# Designing a nanobody against NADH-quinone oxidoreductase subunit C

The target is bacterial NADH-quinone oxidoreductase subunit C: MKSSDPVVTRFKERFGDEILSVEEFRGQVAISVKSARVLDILRALRDDAECPFDMLADLTAVDYLRLDHPERFAVVYQLYSLLRNERIRIKAYVGEARCEIESAQALWGDANWLEREVWDLYGIRFLNHPDLRRILMPDNYTGHPLRKDYPLKGRGERSNFPKYTVEEPS

The starting nanobody, numbered sequentially rather than by an antibody scheme: QLQLVESGGGLVQAGGSLRLSCTASGSVSYMGWFRQGPGKEREFVAYIHVKLGRTYYADSVKGRFTISRDNAKNTLYLQMNSLKSEDTAVYYCAAVGSDEDSDNVWGKGTRVTVSS

This is the structural model for those sequences.
């Protein structure tokens, strides 16, 4: 899909205030957005009359800690239109302090377990998810192991490994 | 009832290698390895999303451990190279069945001891 595609143009006209960037790489479009209206954005893409993105192919996250990035996390939605054989990536930026975003489960059922995976590994809360709980980690597991500041307590590798709490510098 | 059977633990010298296996009795959506060292809490080691093939590793094992799966045998592997004494632990296989309401299931564990 090209960034000049009519679906991208309609999206920019409708959601211009939400768009942080539009990137095209190797024939794939990625649009970075604020998180506050992500559900409206995703619904507009799912229900587009000419290029409906009716499939959620994947849902992942990125931790930008120690990179020069304005928000700590992104939730990354890979959408597919069966009608048009087209793909688009939506990156919704999520801050550390309010580490939350609206669940897409109501739009695509496949988001259910993928959002639980992101919650389990990164600790991004999905609001209005019907059953947001850990998927593989034990319920009493402390922390989220794919956070870049996650220390494993009692691992034995380095006793001076930095903690993300305020109690001690390494 | 989903069941997991681990094998392949043992005693190995530092710098050595072991391969752990975990066979599942039924269809699984997620599988992973955890470990619990002496006097420590259980910690994440590695994880695989079965359908999508995505893998993730704890930072402490990246580049030394490789998670993989033989779909025909319904078996998860953990190849552990360049073992350190800090890798001494009971290693547990965990999985989530394909039923949306499934809780995670754990194996009994297999002990790995790395001697210096």
């Amino acid at each position: 899909m090209k960034s000049s595609d009519p679906v991208v143009t309609r999206f920019k006209e409708r959601f211009g205030d939400e768009i942080l960037s539009v990137e095209e790489f190797r024939g794939q479009v990625a649009i970075s957005v604020k998180s506050a209206r992500v559900l409206d954005i995703l619904r507009a893409l799912r229900d587009d009359a000419e290029c409906p993105f009716d499939m959620l192919a994947d849902l992942t996250a990125v931790d930008y800690l120690r990179l020069d990035h304005p928000e700590r996390f992104a939730v990354v939605y890979q959408l597919y239109s069966l009608l048009r054989n087209e793909r688009i990536r939506i990156k919704a930026y999520v801050g550390e302090a309010r580490c939350e975003i609206e669940s897409a489960q109501a739009l695509w059922g496949d988001a259910n377990w993928l959002e639980r995976e992101v919650w389990d590994l990164y600790g991004i809360r999905f609001l209005n998810h019907p059953d947001l709980r850990r998927i593989l980690m034990p319920d009493n597991y402390t922390g989220h192991p794919l956070r870049k500041d996650y220390p494993l307590k009692g691992r034995g590798e380095r006793s001076n490994f930095p903690k993300y709490t305020v109690e001690e510098p390494s | 009832q989903l069941q997991l059977v681990e094998s392949g633990g043992g005693l190995v010298q530092a710098g050595g290698s072991l391969r752990l296996s975990c066979t599942a009795s039924g269809s699984v959506s997620y599988m992973g390895w955890f470990r619990q060292g002496p006097g420590k809490e259980r910690e994440f080691v590695a994880y695989i999303h079965v359908k999508l093939g995505r893998t993730y590793y704890a930072d402490s094992v990246k580049g030394r451990f490789t998670i993989s799966r033989d779909n025909a045998k319904n078996t998860l592997y953990l190849q552990m190279n360049s073992l350190k004494s800090e890798d001494t632990a009971v290693y547990y296989c965990a999985a989530v069945g394909s039923d949306e309401d499934s809780d995670n299931v754990w194996g009994k564990g297999t002990r790995v001891t790395v001697s210096s």

All structures here are predicted, and every binding outcome is computed from them rather than measured.

## Around target Trp113 and Leu136

Trial 1 changes Ser29 to Thr and Ala94 to Asp in the binder, which is predicted to stay on par with the starting design. Thr29 rests against target Trp113 as serine does. Asp94 gives up most of alanine's contact with target Leu136, and a few other contacts lapse, apparently at little cost. The starting design remains the running best.

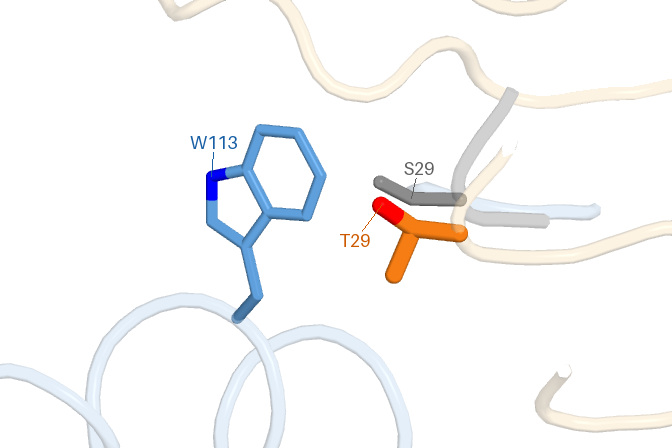
Ser29 to Thr beside target Trp113, with the old side chain gray, the new one orange and target residues blue. The close-ups each come from a single predicted structure, whose polar contacts are dashed; the discussion ignores those that don't recur across predictions.

In trial 2, with Tyr30 to Gln, Asp99 to Tyr and Glu100 to Met, the binder's hold is expected to loosen greatly. Tyr30 lies against target Trp113, Glu117 and Ile135 and hydrogen-bonds to Glu117, whereas glutamine hardly reaches them. Losing the ring plausibly outweighs the new contacts of Met100 with target Asn112 and Trp113.

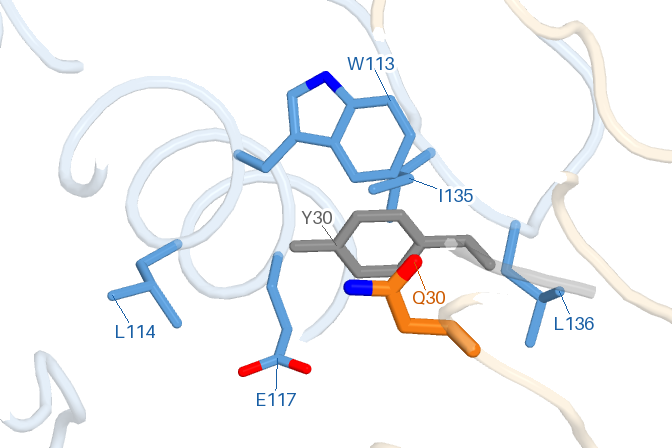
Tyr30 to Gln among target Trp113, Glu117 and Ile135.

Trial 3 combines Val96 to Asp, Ser98 to Thr and Asn104 to Ala, which make predicted binding far worse. Asp96 loses valine's contact with target Leu136 and puts a charge against nonpolar target Trp113 and Ile135, a possible penalty. Ala104 trades a backbone hydrogen bond to target Leu136 for packing. The whole pose also shifts, so the cause is hard to assign.

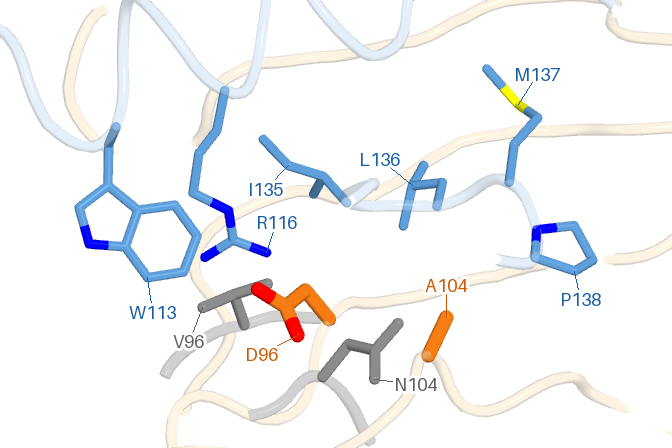
Val96 to Asp and Asn104 to Ala near target Trp113, Ile135 and Leu136.

After trial 4's edits, Leu52 to Arg, Val96 to Pro and Ser98 to Thr, modelled binding is reduced. Arg52 gains a salt bridge to target Asp58, but binder positions 94 and 96 lose target Leu136, and binder Asp103 loses its salt bridge to target Arg133. Proline may distort the loop that follows it, though no edit is tested alone.

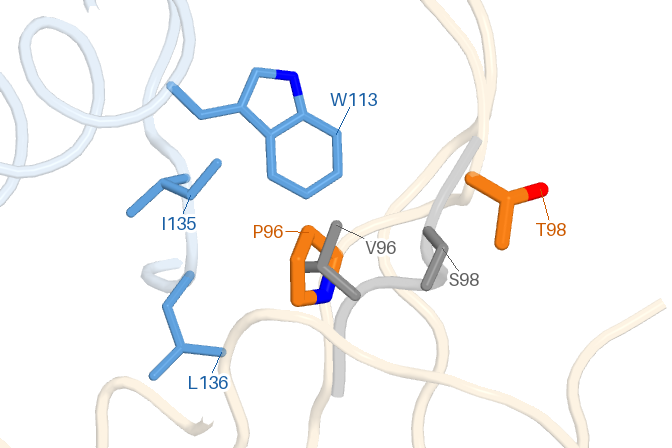
Val96 to Pro and Ser98 to Thr with target Trp113, Ile135 and Leu136.

For trial 5's variant, with Ser29 to Ala, Tyr47 to Trp and Val96 to His, predicted binding improves. Trp47 keeps tyrosine's contacts with target Glu117, Leu121 and Leu136, and its larger ring extends to Asp120, Ile135 and Met137. His96 exchanges contact with target Leu136 for a hydrogen bond to target Arg116, while Ala29 still meets target Trp113. Broader packing and the new bond may both help. All three edits enter the running best.

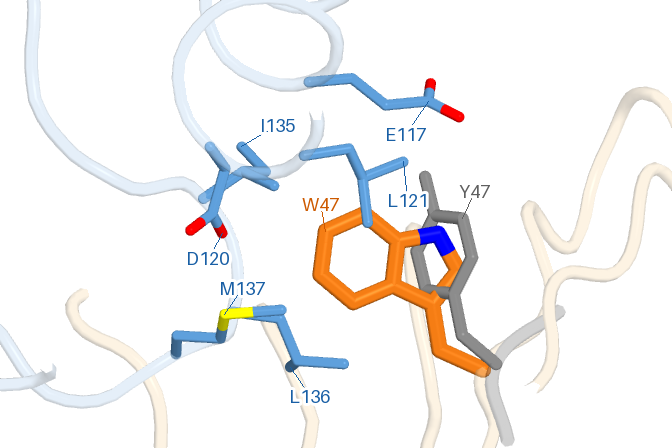
Tyr47 to Trp among target Glu117, Asp120, Leu121, Ile135, Leu136 and Met137.

Trial 6 makes Ser98 to Val and Asn104 to Ile; in short, worse binding is predicted. Ile104 replaces hydrogen bonds to the backbone of target Leu136 and Met137 with nonpolar contact, and Val98 stays peripheral. Binder Phe34 and Trp47 also lose contacts, suggesting that the branched side chains may disturb the surrounding fit.

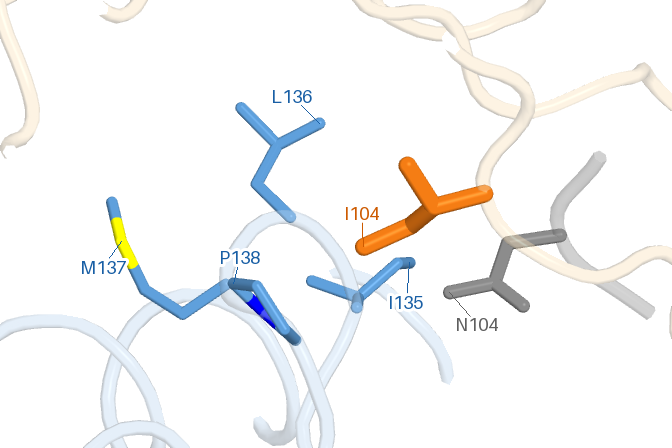
Asn104 to Ile beside the target segment from Ile135 to Pro138.

## The target's charged residues and the binder's third loop

Trial 7 changes Arg54 to Phe, His96 to Arg and Glu100 to Pro, giving what is predicted to be a far poorer binder than the running best. No reliable pose emerges, so only the old contacts can be read. Arg54 forms salt bridges with target Asp58 and Glu117, which phenylalanine cannot do, and Arg96 might repel target Arg116.

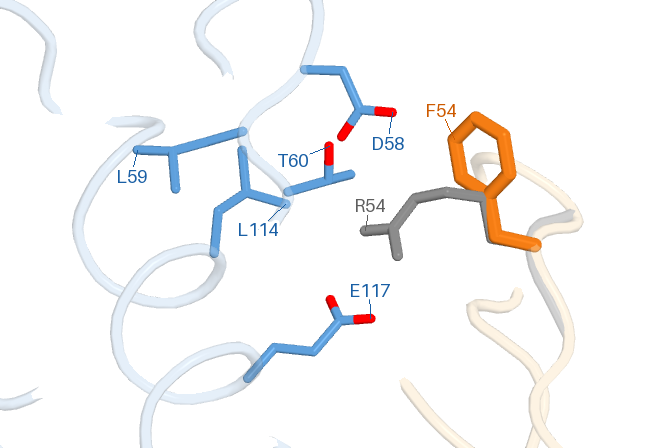
Arg54 to Phe, laid onto the earlier design's pose, near target Asp58, Thr60 and Glu117.

With Arg54 to Tyr, Gly97 to Leu and Asn104 to Asp in trial 8, the hold on the target is expected to weaken sharply. The binder's placement is again uncertain. A second aromatic replacement for Arg54 fits the idea that this acidic patch favors a positive partner, although the accompanying edits could also be responsible.

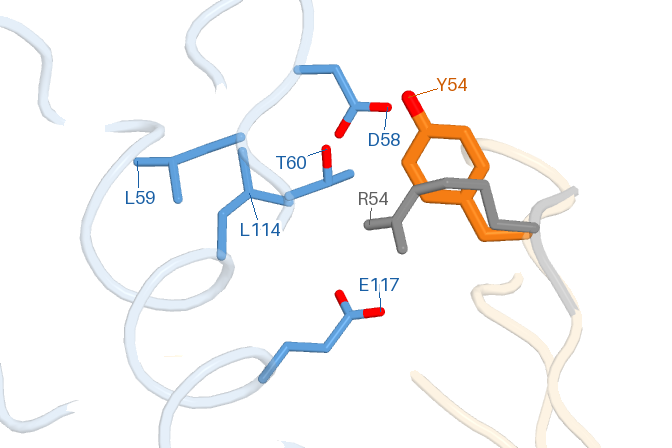
Arg54 to Tyr, laid onto the earlier design's pose, near target Asp58, Thr60 and Glu117.

Trial 9 pairs Gly97 to Glu with Ser102 to Phe, which make computed binding far worse. No dependable complex results, yet the old residues only graze target Trp113 and Arg133, so contacts do not explain the loss. Perhaps the loop needs a backbone shape that glycine permits.

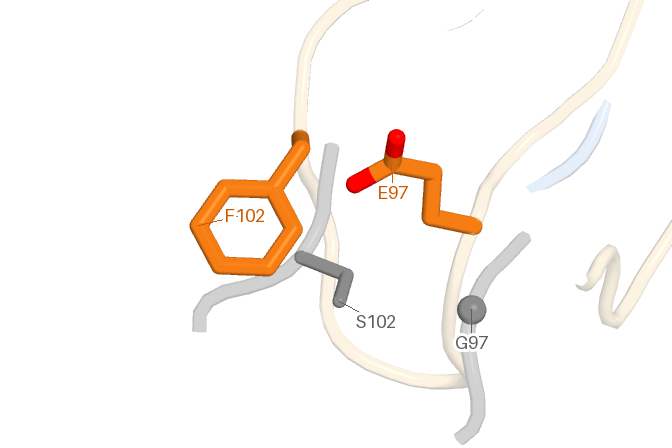
Ser102 to Phe and Gly97 to Glu, with no target residue close enough to draw.

After Trp47 to Tyr, His96 to Val and Glu100 to Pro in trial 10, predicted binding is reduced. Tyr47 hydrogen-bonds to target Glu117 but no longer covers Asp120, Ile135 or Met137, and Val96 cannot bond to target Arg116. Pro100 keeps its predecessor's contact with target Trp113. This supports the value of Trp47 and His96 together, with the proline as a complication.

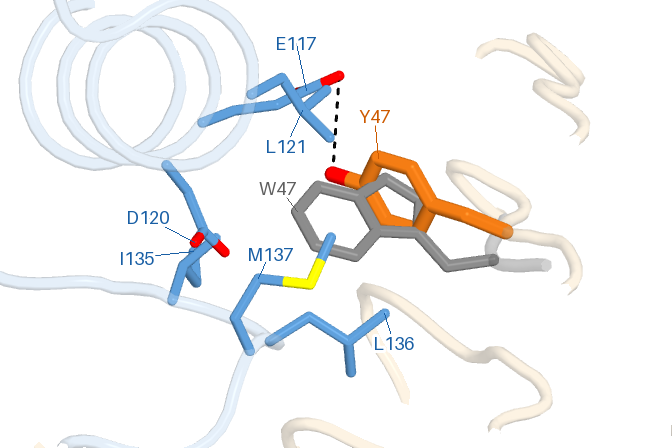
Trp47 to Tyr among target Glu117, Asp120, Leu121, Ile135, Leu136 and Met137.

For trial 11's variant, with Ser98 to Asn, Asp99 to Pro and Asp103 to Tyr, modelled binding deteriorates greatly. Tyr103 forfeits the salt bridge to target Arg133, and binder Trp47 and Ala94 lose some packing. New contacts from Pro99 to target Trp113 and Arg116 seem insufficient to compensate.

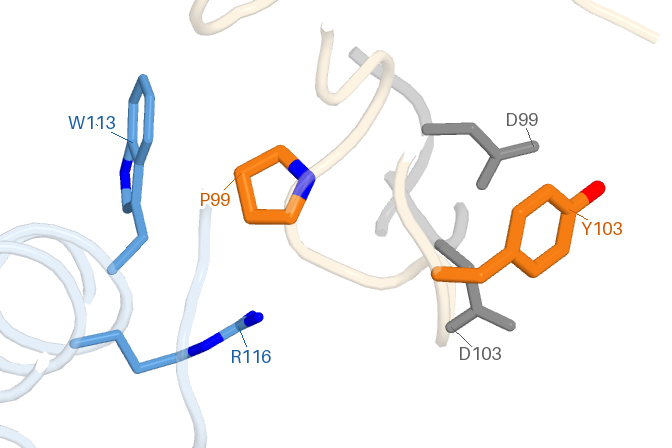
Asp99 to Pro and Asp103 to Tyr with target Trp113 and Arg116, the old binder laid onto the new pose.

## The strand at target Asp58 and the loop at Leu136

Trial 12 makes Met31 to Glu and Leu52 to Arg; in short, better binding is predicted. Leu52 scarcely reaches the target, whereas the longer, positive Arg52 forms a salt bridge with target Asp58, bonds to the backbone of Ala57 and lies against Leu114. Position 31 stays marginal, so arginine is the likelier contributor, its benefit perhaps masked in trial 4. Both edits are carried forward.

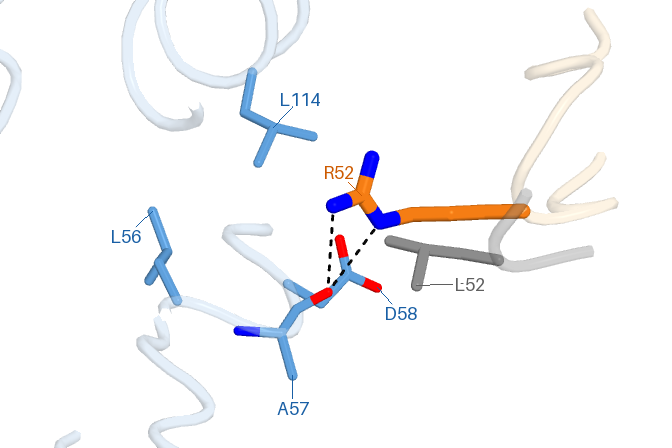
Leu52 to Arg beside target Ala57, Asp58 and Leu114.

Trial 13 changes Ala94 to Tyr, Ala95 to Ile and Glu100 to Thr, and the prediction is a far poorer binder than the running best. Tyr94 meets target Pro138 instead of Leu136, and the pose moves. Binder Tyr30 loses its packing against target Glu117, and binder Trp47 a hydrogen bond to it. The added bulk may push the surfaces out of register.

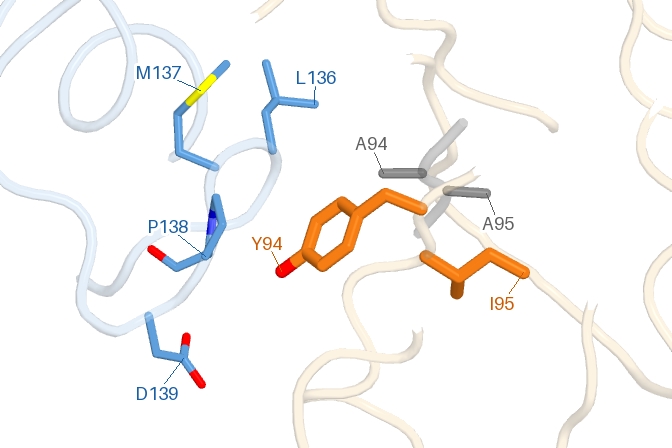
Ala94 to Tyr and Ala95 to Ile near target Leu136, Met137, Pro138 and Asp139.

With Arg52 to His, Tyr56 to Ile and Asp99 to Val in trial 14, the binder's hold is expected to loosen greatly. There is no trustworthy pose to inspect. Histidine, shorter and mostly neutral, probably cannot maintain the salt bridge to target Asp58, and isoleucine may not replace the ring of Tyr56 against target Leu121 and Leu146.

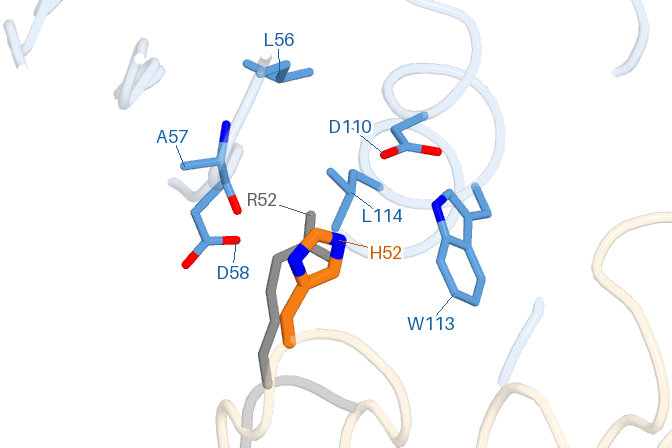
Arg52 to His near target Ala57, Asp58, Asp110 and Leu114.

Trial 15 pairs Gly32 to Thr with Arg52 to Glu, which make predicted binding far worse. The complex is too uncertain to yield contacts. Glu52 would presumably repel target Asp58, while Thr32 adds a side chain near target Leu136, where room may be limited.

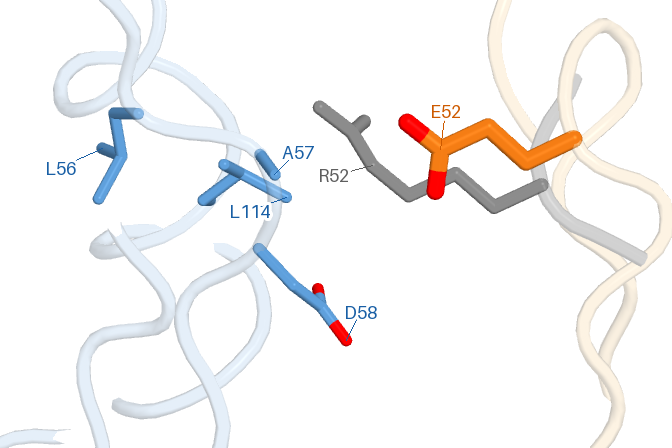
Arg52 to Glu beside target Ala57, Asp58 and Leu114.

## Around target Glu117

After Tyr30 to Val, Gly32 to Ile and Trp47 to Asp in trial 16, computed binding is greatly reduced. No convincing arrangement is found. Both old rings hydrogen-bond to target Glu117 and cover the nonpolar surface around it. Valine is probably too small for that role, and aspartate would bring like charges together.

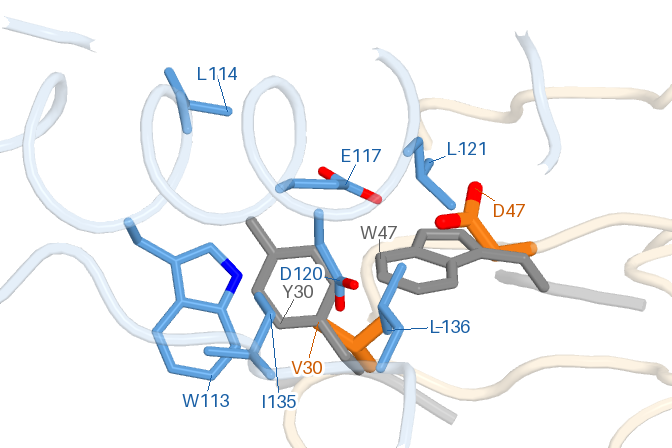
Trp47 to Asp and Tyr30 to Val among target Trp113, Glu117, Asp120 and Ile135.

For trial 17's variant, with Glu31 to Tyr, His49 to Asn and Asn104 to Ala, predicted binding improves. The amide of Asn49 hydrogen-bonds to target Glu117, which histidine only brushes. Ala104 gives up asparagine's bonds to the target backbone and nestles against target Leu136, so those bonds appear dispensable. Tyr31 remains marginal. Elsewhere, binder Lys51 pairs with target Asp110, and binder His96 regains its bond to target Arg116. No single edit can be credited, and all three are kept.

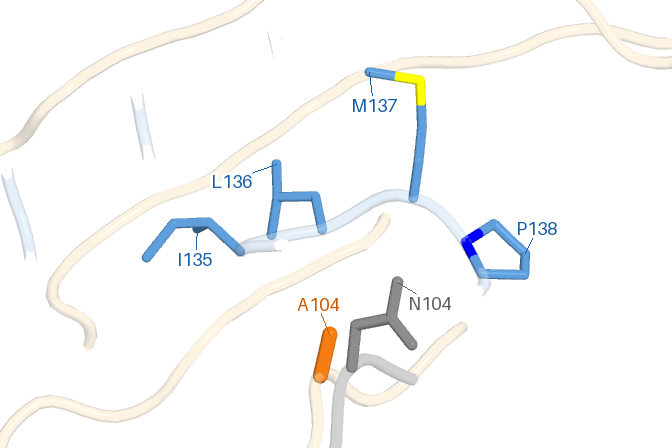
Asn104 to Ala beside the target segment from Ile135 to Pro138.

Trial 18 makes Tyr31 to Phe, Asn49 to Leu and Arg52 to Lys; in short, far worse binding is predicted. Leu49 cannot hydrogen-bond to target Glu117. Lys52 keeps the backbone bond to target Ala57 but not the salt bridge to Asp58, and binder Lys51 loses its bridge to target Asp110. Arginine's reach and shape may matter as well as its charge.

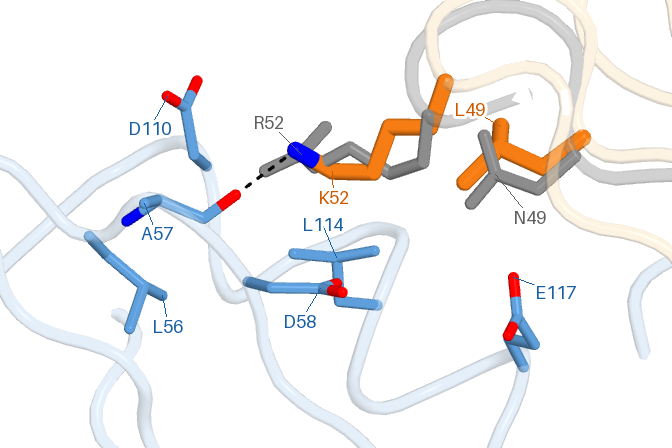
Arg52 to Lys and Asn49 to Leu with target Ala57, Asp58, Asp110 and Glu117.

## The whole interface

The overall best design comes from trial 17 and is predicted to bind far better than the start. It differs by Ala29, Tyr31, Trp47, Asn49, Arg52, His96 and Ala104.

Its sequence is: QLQLVESGGGLVQAGGSLRLSCTASGSVAYYGWFRQGPGKEREFVAWINVKRGRTYYADSVKGRFTISRDNAKNTLYLQMNSLKSEDTAVYYCAAHGSDEDSDAVWGKGTRVTVSS

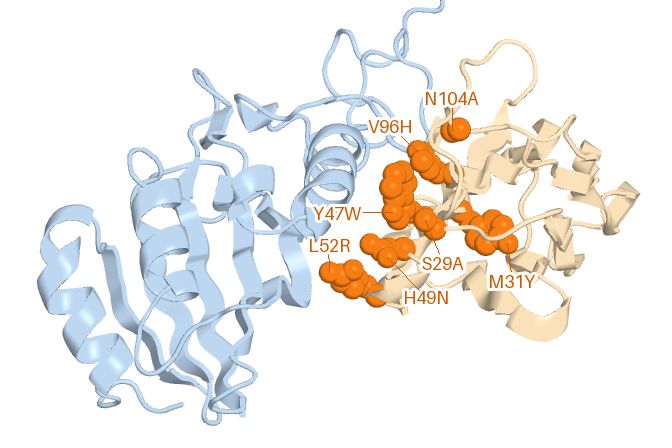
The final complex, with the target pale blue, the binder pale orange and side chains that differ from the start as orange spheres.

The predictions favor large rings that can also donate hydrogen bonds. Binder Tyr30 and Trp47 together cover target Trp113, Leu121, Ile135 and Leu136, and they join binder Asn49 in bonding to target Glu117. Binder Phe34, Phe44, Tyr56 and Trp106 extend the packing, and His96 adds a bond to target Arg116.

They also favor complementary charges: binder Arg52 and Arg54 at target Asp58, with Arg54 also reaching Glu117, binder Lys51 at target Asp110, and binder Asp103 at target Arg133.

Because edits come in groups, the cautions are inferences. The predictions favor keeping binder positions 32, 94, 97 and 104 small, and they disfavor replacing either arginine, shrinking the rings at 30 and 47, or placing acidic side chains opposite target Asp58 and Glu117.